The target is an HTH luxR-type domain-containing protein from Bacteroidota: MKKDTKWENITERELEVLDLLSRGYNSKAIAEQLFISPNTVEFHRRQLLKKTESRNIAELIGNAYRQGIL

The starting binder is a nanobody: QVQLVESGGGLVQAGGSLRLSCAASGFDLFLYTVGWYRQAPGKEREFVAAIRTIGGITYYADSVKGRFTISRDNAKNTVYLQMNSLKPEDTAVYYCAVVRAREPPSVSAALYWGQGTQVTVSS

Backbone model:
């Protein structure tokens, strides 16, 4: 198993958002599911992209699957 | 270098208890589903219990429900298996494993295995 330091700072809330993104939920649906605001969901999405150095949601999800996180 | 190290195995009388630990180094366990598996002599490795961070979901094999409890301490990067009411049938080498977070915690879902710790339950 390869060490990938990009994932070291991922929070539990960010993992929850990642999971729902991978199931096809948009920010509004994620916000409803997690009982948070859509703006908070957008913040988590940006943090996920930044921390994992992913260009977009599709690449983020692909990176997560390759790491075994999804 | 990544490592999973199991500890806490030993010899115990039927009806007794043991707590197994699975400590990780080189990666964060909370990113994954972490499972306990066991292999008795002459048998295939089988699932015992697993814990997933998302949703705080725990899974148990029917044979251990009500007797075993899996838990996690993220600060110590460690997962535990509390084994109560032990039976001779629980005798096995116990392995911890990291499994893909979304998949059912089958043996084939495992990404990385520890080296195992022996549990022996005498009658």
């Amino acid at each position: 198993m390869k060490k990938d330091t990009k994932w070291e700072n991922i929070t539990e809330r960010e993992l929850e958002v990642l999971d729902l993104l991978s199931r096809g939920y948009n920010s509004k649906a994620i916000a409803e599911q997690l009982f948070i605001s859509p703006n908070t969901v957008e913040f988590h999405r940006r943090q996920l992209l930044k921390k994992t150095e992913s260009r977009n949601i599709a690449e983020l999800i692909g990176n997560a699957y390759r790491q075994g996180i999804l | 270098q990544v490592q999973l190290v199991e500890s806490g195995g030993g010899l115990v009388q039927a009806g007794g208890s043991l707590r197994l630990s699975c400590a990780a180094s080189g990666f964060d366990l909370f990113l994954y589903t972490v499972g306990w598996y066991r292999q008795a002599p002459g048998k295939e490795r089988e699932f015992v219990a697993a814990i997933r961070t998302i949703g705080g979901i725990t899974y148990y094999a029917d044979s251990v429900k009500g007797r075993f409890t899996i838990s996690r301490d993220n600060a110590k990067n460690t997962v535990y298996l509390q084994m109560n009411s032990l039976k001779p049938e629980d005798t096995a080498v116990y392995y911890c494993a990291v499994v893909r977070a979304r998949e059912p915690p089958s043996v084939s879902a495992a990404l990385y295995w520890g080296q195992g710790t022996q549990v022996t339950v005498s009658s």

The site on the target takes in the N-terminal stretch from Met1 to Thr11, the helical face from Glu12 to Arg23, and the C-terminal residues from Tyr65 to Leu70. It mixes hydrophobic side chains with charged ones. Both chains are numbered sequentially, so nanobody positions follow no antibody scheme.

Every structure and binding effect here, however plausible, is computed rather than measured. Each candidate is built on the best design so far, called the reference, and compared with it. The first reference is the starting nanobody, which has no reliable placement on the target.

## Candidate 1

L31Q, in CDR1, is predicted to reduce affinity. It swaps a hydrophobic side chain for a polar amide, which could cost a greasy docking surface. Neither form has a dependable pose, though, so no particular contact can be blamed.

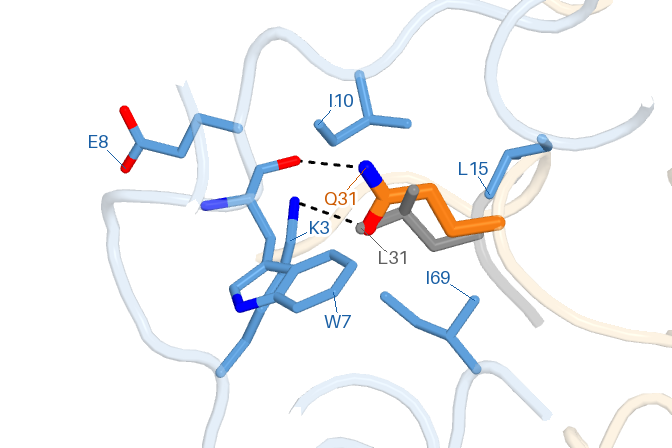
L31Q near target Trp7, Ile10, Leu15 and Ile69, with the old side chain gray, the new one orange and target residues blue. Dashes in these pictures mark polar contacts in a single prediction; the text follows the consensus of the predictions, so the two can differ.

## Candidate 2

The CDR3 change Y112V comes out about neutral for modelled binding. An aromatic ring gives way to a small branched side chain, and the nanobody's placement stays uncertain. That says little about what the ring might do in a seated complex. The reference keeps its tyrosine.

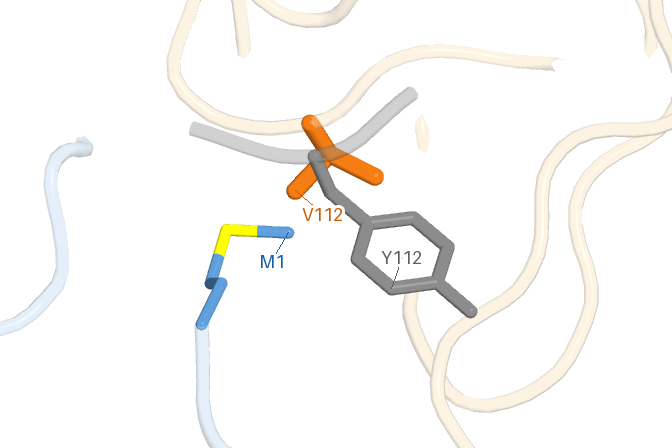
Y112V with target Met1.

## Candidate 3

The I54K/R102H form is expected to grip the target less tightly. CDR2 trades a hydrophobe for a positive charge, while CDR3 trades a long cation for a mostly neutral ring. With no trustworthy pose on either side, the effects cannot be separated.

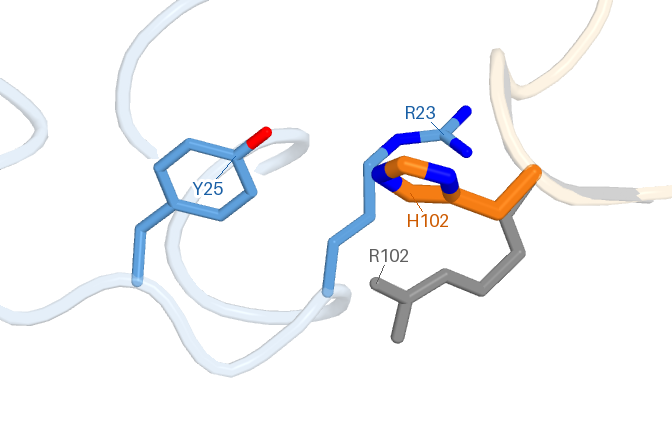
R102H near target Arg23 and Tyr25, with the old binder laid onto the new pose.

## Candidate 4

Y32H/R100K gives a predicted loss of affinity. Both changes look conservative, but histidine offers less aromatic surface in CDR1, and lysine lacks arginine's flat, hydrogen-bonding guanidinium in CDR3. The binding mode remains unresolved, so either could matter.

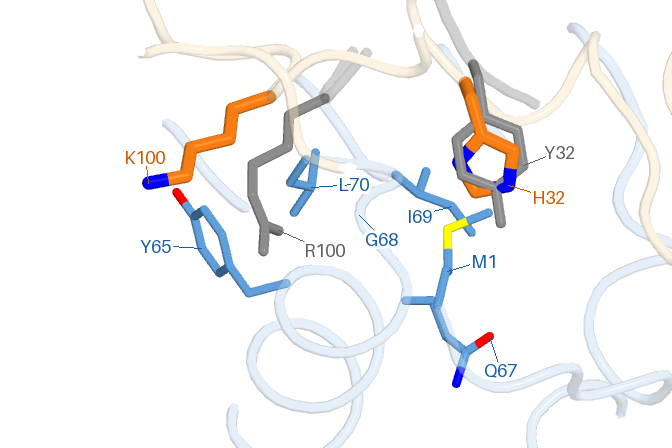
Y32H/R100K with target Met1, Tyr65 and Gln67 to Leu70.

## Candidate 5

For F30Q/T53S, the calculation points to lower affinity. Each change removes nonpolar surface, a phenyl ring in CDR1 and a methyl group in CDR2. That may leave less to bury, although there is no settled interface to check the idea against.

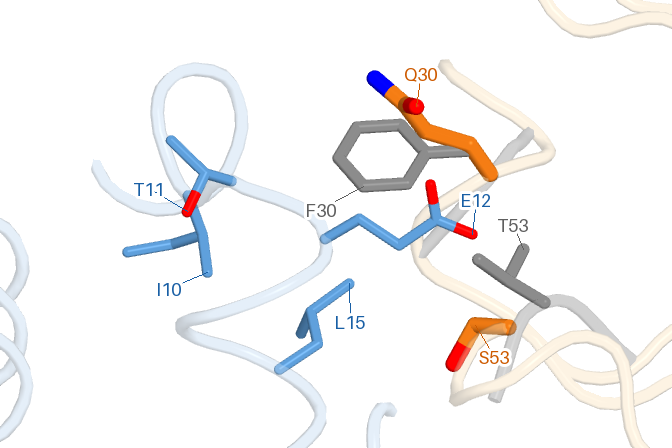
F30Q/T53S with target Ile10, Thr11, Glu12 and Leu15.

## Candidate 6

T53H/R102V is modelled as destabilizing for binding. The binder gains bulk at position 53 and loses charge and reach at 102, still without a credible pose. Replacing Arg102 has again accompanied a setback, but again alongside another change.

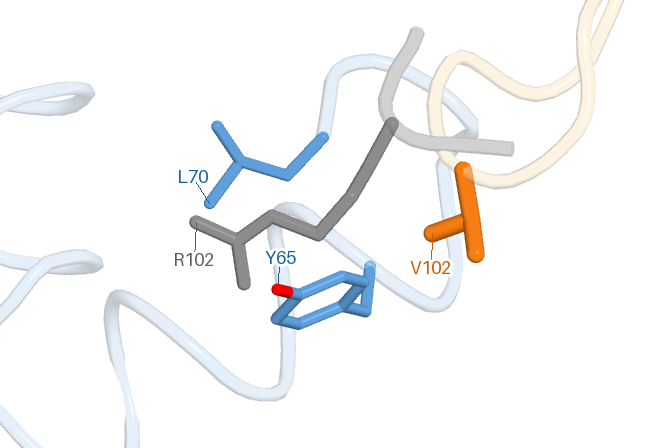
R102V near target Tyr65 and Leu70, with the old binder laid onto the new pose.

## Candidate 7

With L31Q/L111Y, the nanobody should hold the target less tightly, by the prediction. Glutamine at 31 was unfavorable alone, and the larger aromatic side chain in CDR3 does not rescue it. No reliable contacts reveal what Tyr111 itself does.

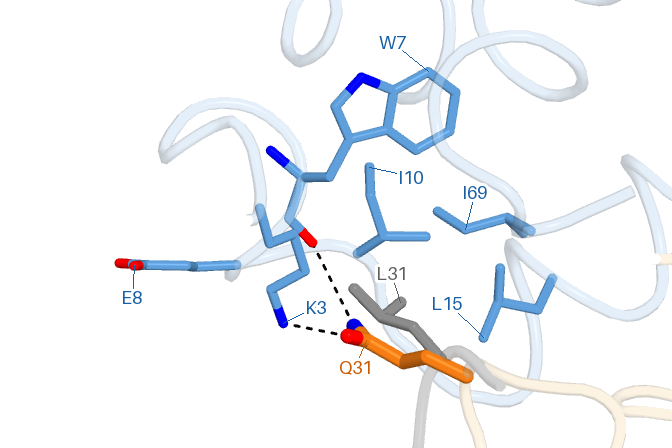
L31Q with target Trp7, Glu8, Ile10, Leu15 and Ile69.

## Candidate 8

Y32F/R52G leads to a drop in computed affinity. CDR1 loses a hydroxyl, and CDR2 loses a whole charged side chain, probably becoming more flexible. The pose is still undetermined, leaving the cause open.

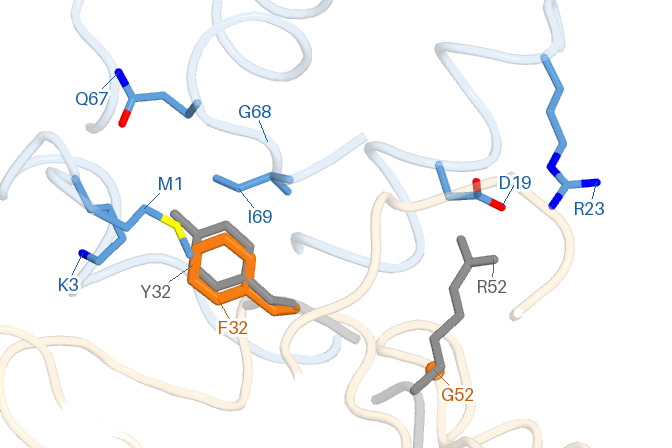
Y32F/R52G with target Met1, Asp19, Arg23, Gln67 and Ile69.

## Candidate 9

G26S/L31K is predicted to lower affinity. Serine restricts the backbone at the start of CDR1, and lysine puts a charge in place of leucine. There is no firm interface to read, but the result fits a preference for a hydrophobe at 31.

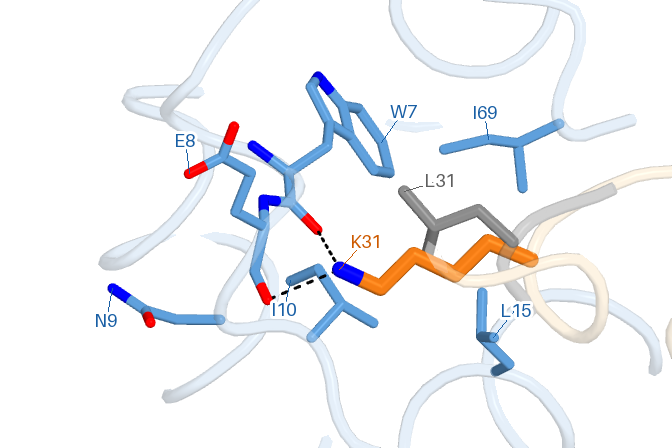
L31K with target Trp7, Glu8, Ile10, Leu15 and Ile69.

## Candidate 10

The verdict on Y32S/T53P is weaker modelled binding. One change strips a ring from CDR1; the other constrains CDR2 and removes a backbone NH. Neither form docks convincingly, and the starting nanobody remains the reference.

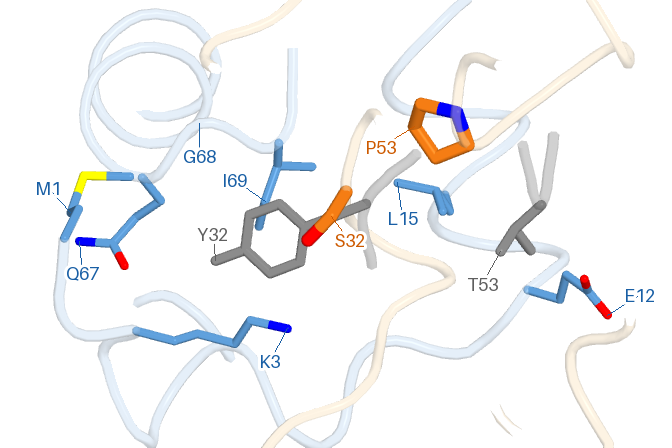
Y32S/T53P with target Met1, Glu12, Leu15, Gln67 and Ile69.

## Candidate 11

The A101L form is predicted to grip the target far more tightly. The nanobody now adopts a well-defined pose, in which Leu101 of CDR3 rests against target Leu15 and Ile69 and makes a main-chain hydrogen bond with Ile69.

Alanine has the same backbone groups, so the likely explanation is that the longer side chain reaches this hydrophobic patch and holds the loop where the bond can form. The gain belongs to this single change, and the candidate becomes the reference.

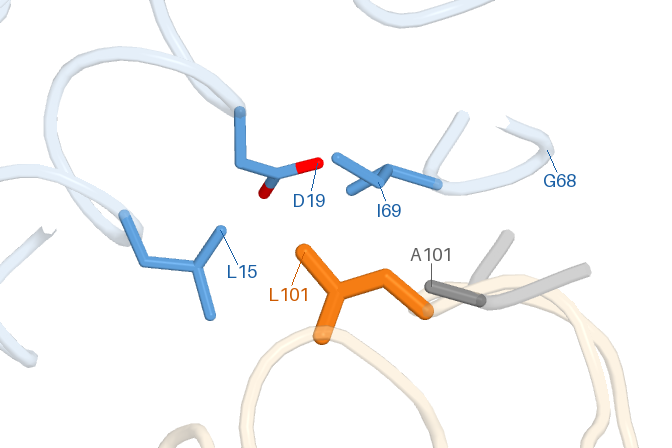
A101L with target Leu15, Asp19, Gly68 and Ile69.

## Candidate 12

L31S/R100G brings a large predicted loss of affinity. In the reference, binder Leu31 sits against target Ile10, Leu15 and Ile69, sharing the patch used by Leu101. Binder Arg100 lies along target Gly68 and Leu70 and hydrogen-bonds to the Leu70 backbone.

Serine and glycine are too small to supply these interactions, and the defined pose disappears. The blame cannot be divided, although the hydrophobic surroundings of Leu31 suggest why glutamine and lysine also fared poorly there.

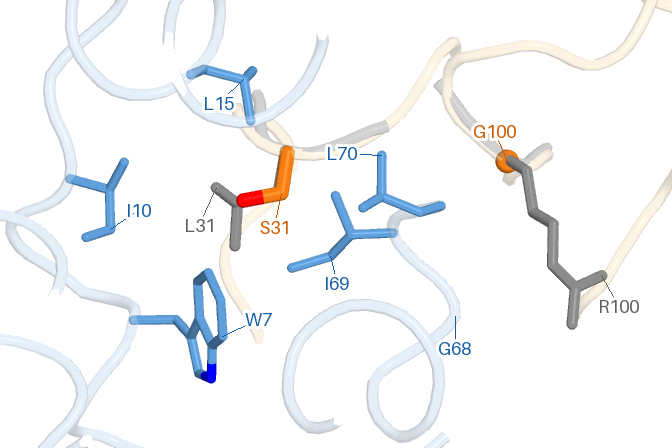
L31S/R100G, laid onto the earlier design's pose, with target Trp7, Ile10, Leu15 and Gly68 to Leu70.

## Candidate 13

D28P/E103A raises predicted affinity by a wide margin. In CDR1, Asp28 only grazed target Trp7 and Glu8, whereas Pro28 settles against Glu8. Position 103 in CDR3 makes no lasting contact in either form. Elsewhere, binder Arg100 gains a hydrogen bond to the backbone of target Tyr65, while Leu101 gives up its packing against Ile69.

Proline may stiffen CDR1, and removing two carboxylates may ease repulsion from a site bearing Glu8, Glu12, Glu16 and Asp19. Neither change is tested alone, and both pass into the new reference.

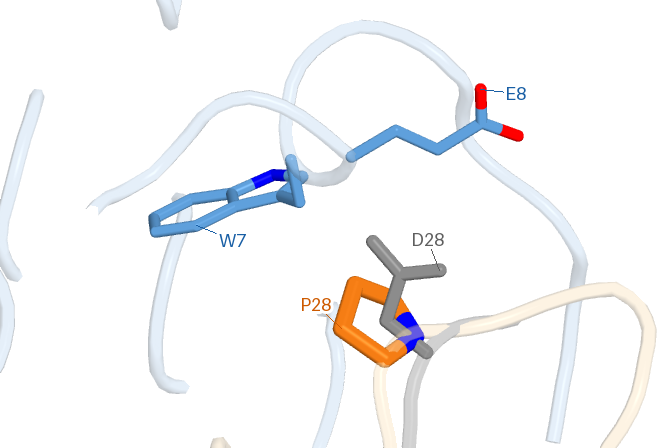
D28P with target Trp7 and Glu8.

## Candidate 14

T33D proves strongly destabilizing for modelled binding. The nanobody loses its defined pose, yet Thr33 in CDR1 had no persistent contact with the target, so lost contacts do not explain the result. Aspartate might disturb the support beneath the loops, or add unwelcome charge near an acidic site. Thr33 stays.

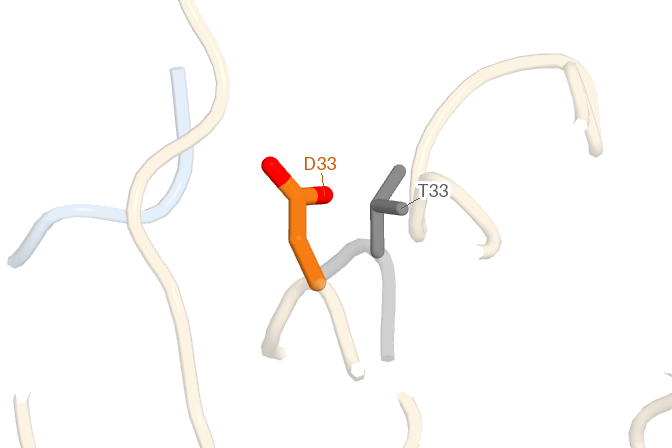
T33D, with no target residue close enough to be drawn.

## Candidate 15

The F30L/A109S form is expected to hold the target more tightly. Binder Phe30 lay against target Thr11, Glu12 and Leu15; Leu30 merely brushes those residues and Ile10. Position 109 in CDR3 has no consistent contact before or after.

Next to position 30, however, binder Leu31 gains packing against target Trp7. Perhaps a smaller but still hydrophobic neighbor lets CDR1 seat better, though a contribution from Ser109 cannot be excluded. The pair is carried forward as the reference.

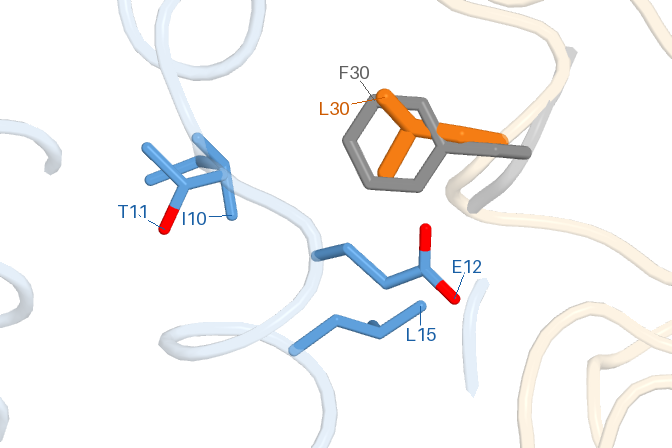
F30L with target Ile10, Thr11, Glu12 and Leu15.

## Candidate 16

T33D/T53S produces a steep fall in computed affinity. Binder Thr53 had been nestled against target Glu12 and Leu15, while Thr33 still made no stable contact. The variant has no dependable pose. Since T33D alone did the same to the previous reference, it is probably sufficient here, and little can be learned about Ser53.

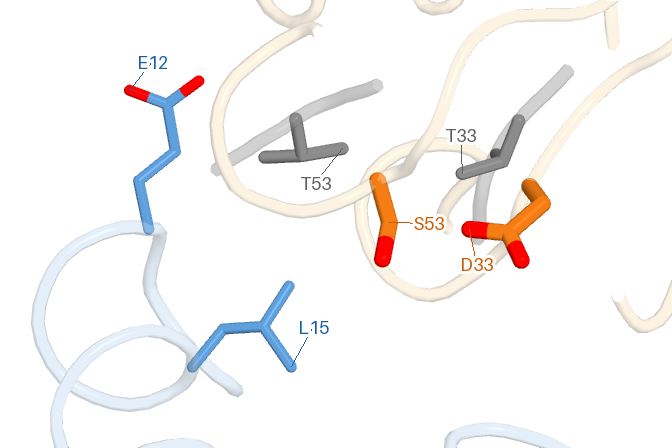
T33D/T53S with target Glu12 and Leu15.

## Candidate 17

T53S/V99R is predicted to reduce affinity. The pose survives, but Ser53 only skims target Glu12 and Leu15, where threonine packed. Position 99 in CDR3 has no sustained contact as valine or arginine. Binder Leu30 settles more closely on target Thr11 and Glu12, without making up the deficit.

The missing methyl at 53 is a reasonable explanation, but Arg99 could also perturb its loop. The reference is unchanged.

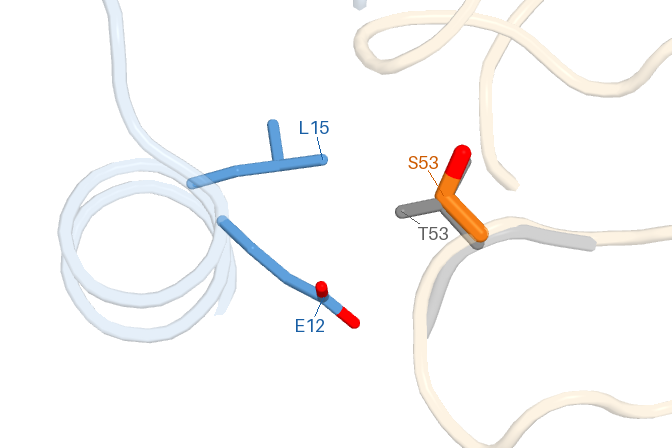
T53S with target Glu12 and Leu15.

## The resulting design

The best design overall is candidate 15, carrying D28P/F30L/A101L/E103A/A109S: QVQLVESGGGLVQAGGSLRLSCAASGFPLLLYTVGWYRQAPGKEREFVAAIRTIGGITYYADSVKGRFTISRDNAKNTVYLQMNSLKPEDTAVYYCAVVRLRAPPSVSSALYWGQGTQVTVSS

It has a confidently modelled interface and is predicted to bind far better than the starting nanobody.

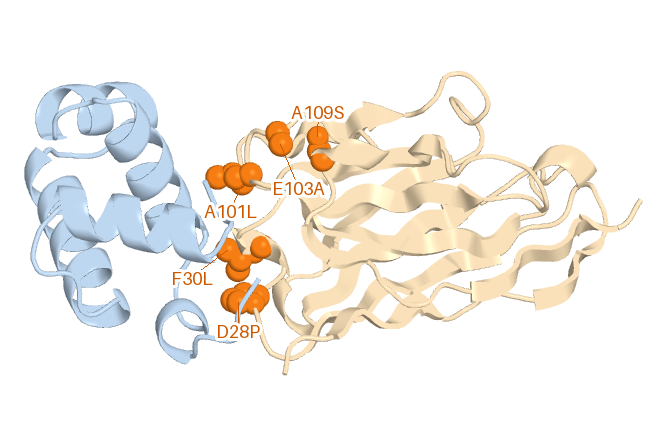
The whole final complex, with the target pale blue, the binder pale orange and side chains that differ from the start as orange spheres.

## What this target asks of a binder

The predictions favor a hydrophobic center built from binder Leu101, against target Leu15 and Asp19, and Leu31, against Trp7, Ile10 and Ile69. Leu101 also bonds to Ile69 backbone to backbone. In CDR2, the branched side chains of Thr53 and Ile54 together cover target Glu12, Leu15 and Glu16.

Around that center, the model pairs arginines with the target's acids and exposed backbone. Binder Arg102 forms a salt bridge with Asp19, hydrogen-bonds to Ser22 and lies against Arg23, while framework Arg72 pairs with Glu12. Binder Arg100 and Tyr32 hold the target's C-terminal end, the former bonding to the backbone of Tyr65 and Leu70, the latter to that of Gln67. Binder Leu111 adds packing on Gly68.

Target Met1 is surrounded by binder Val2, Phe27, Tyr32, Val98 and Tyr112, although the ring at 112 made little difference before a pose emerged. Proline at 28 and leucine at 30 suit the CDR1 edge, with the caveat that each arrived with a partner.

The clearest things to avoid are a polar residue at 31, aspartate at 33 and a return to alanine at 101. On evidence from paired changes only, the predictions also favor keeping Tyr32, Thr53, Arg100 and Arg102, and leaving acidic side chains off positions 28 and 103.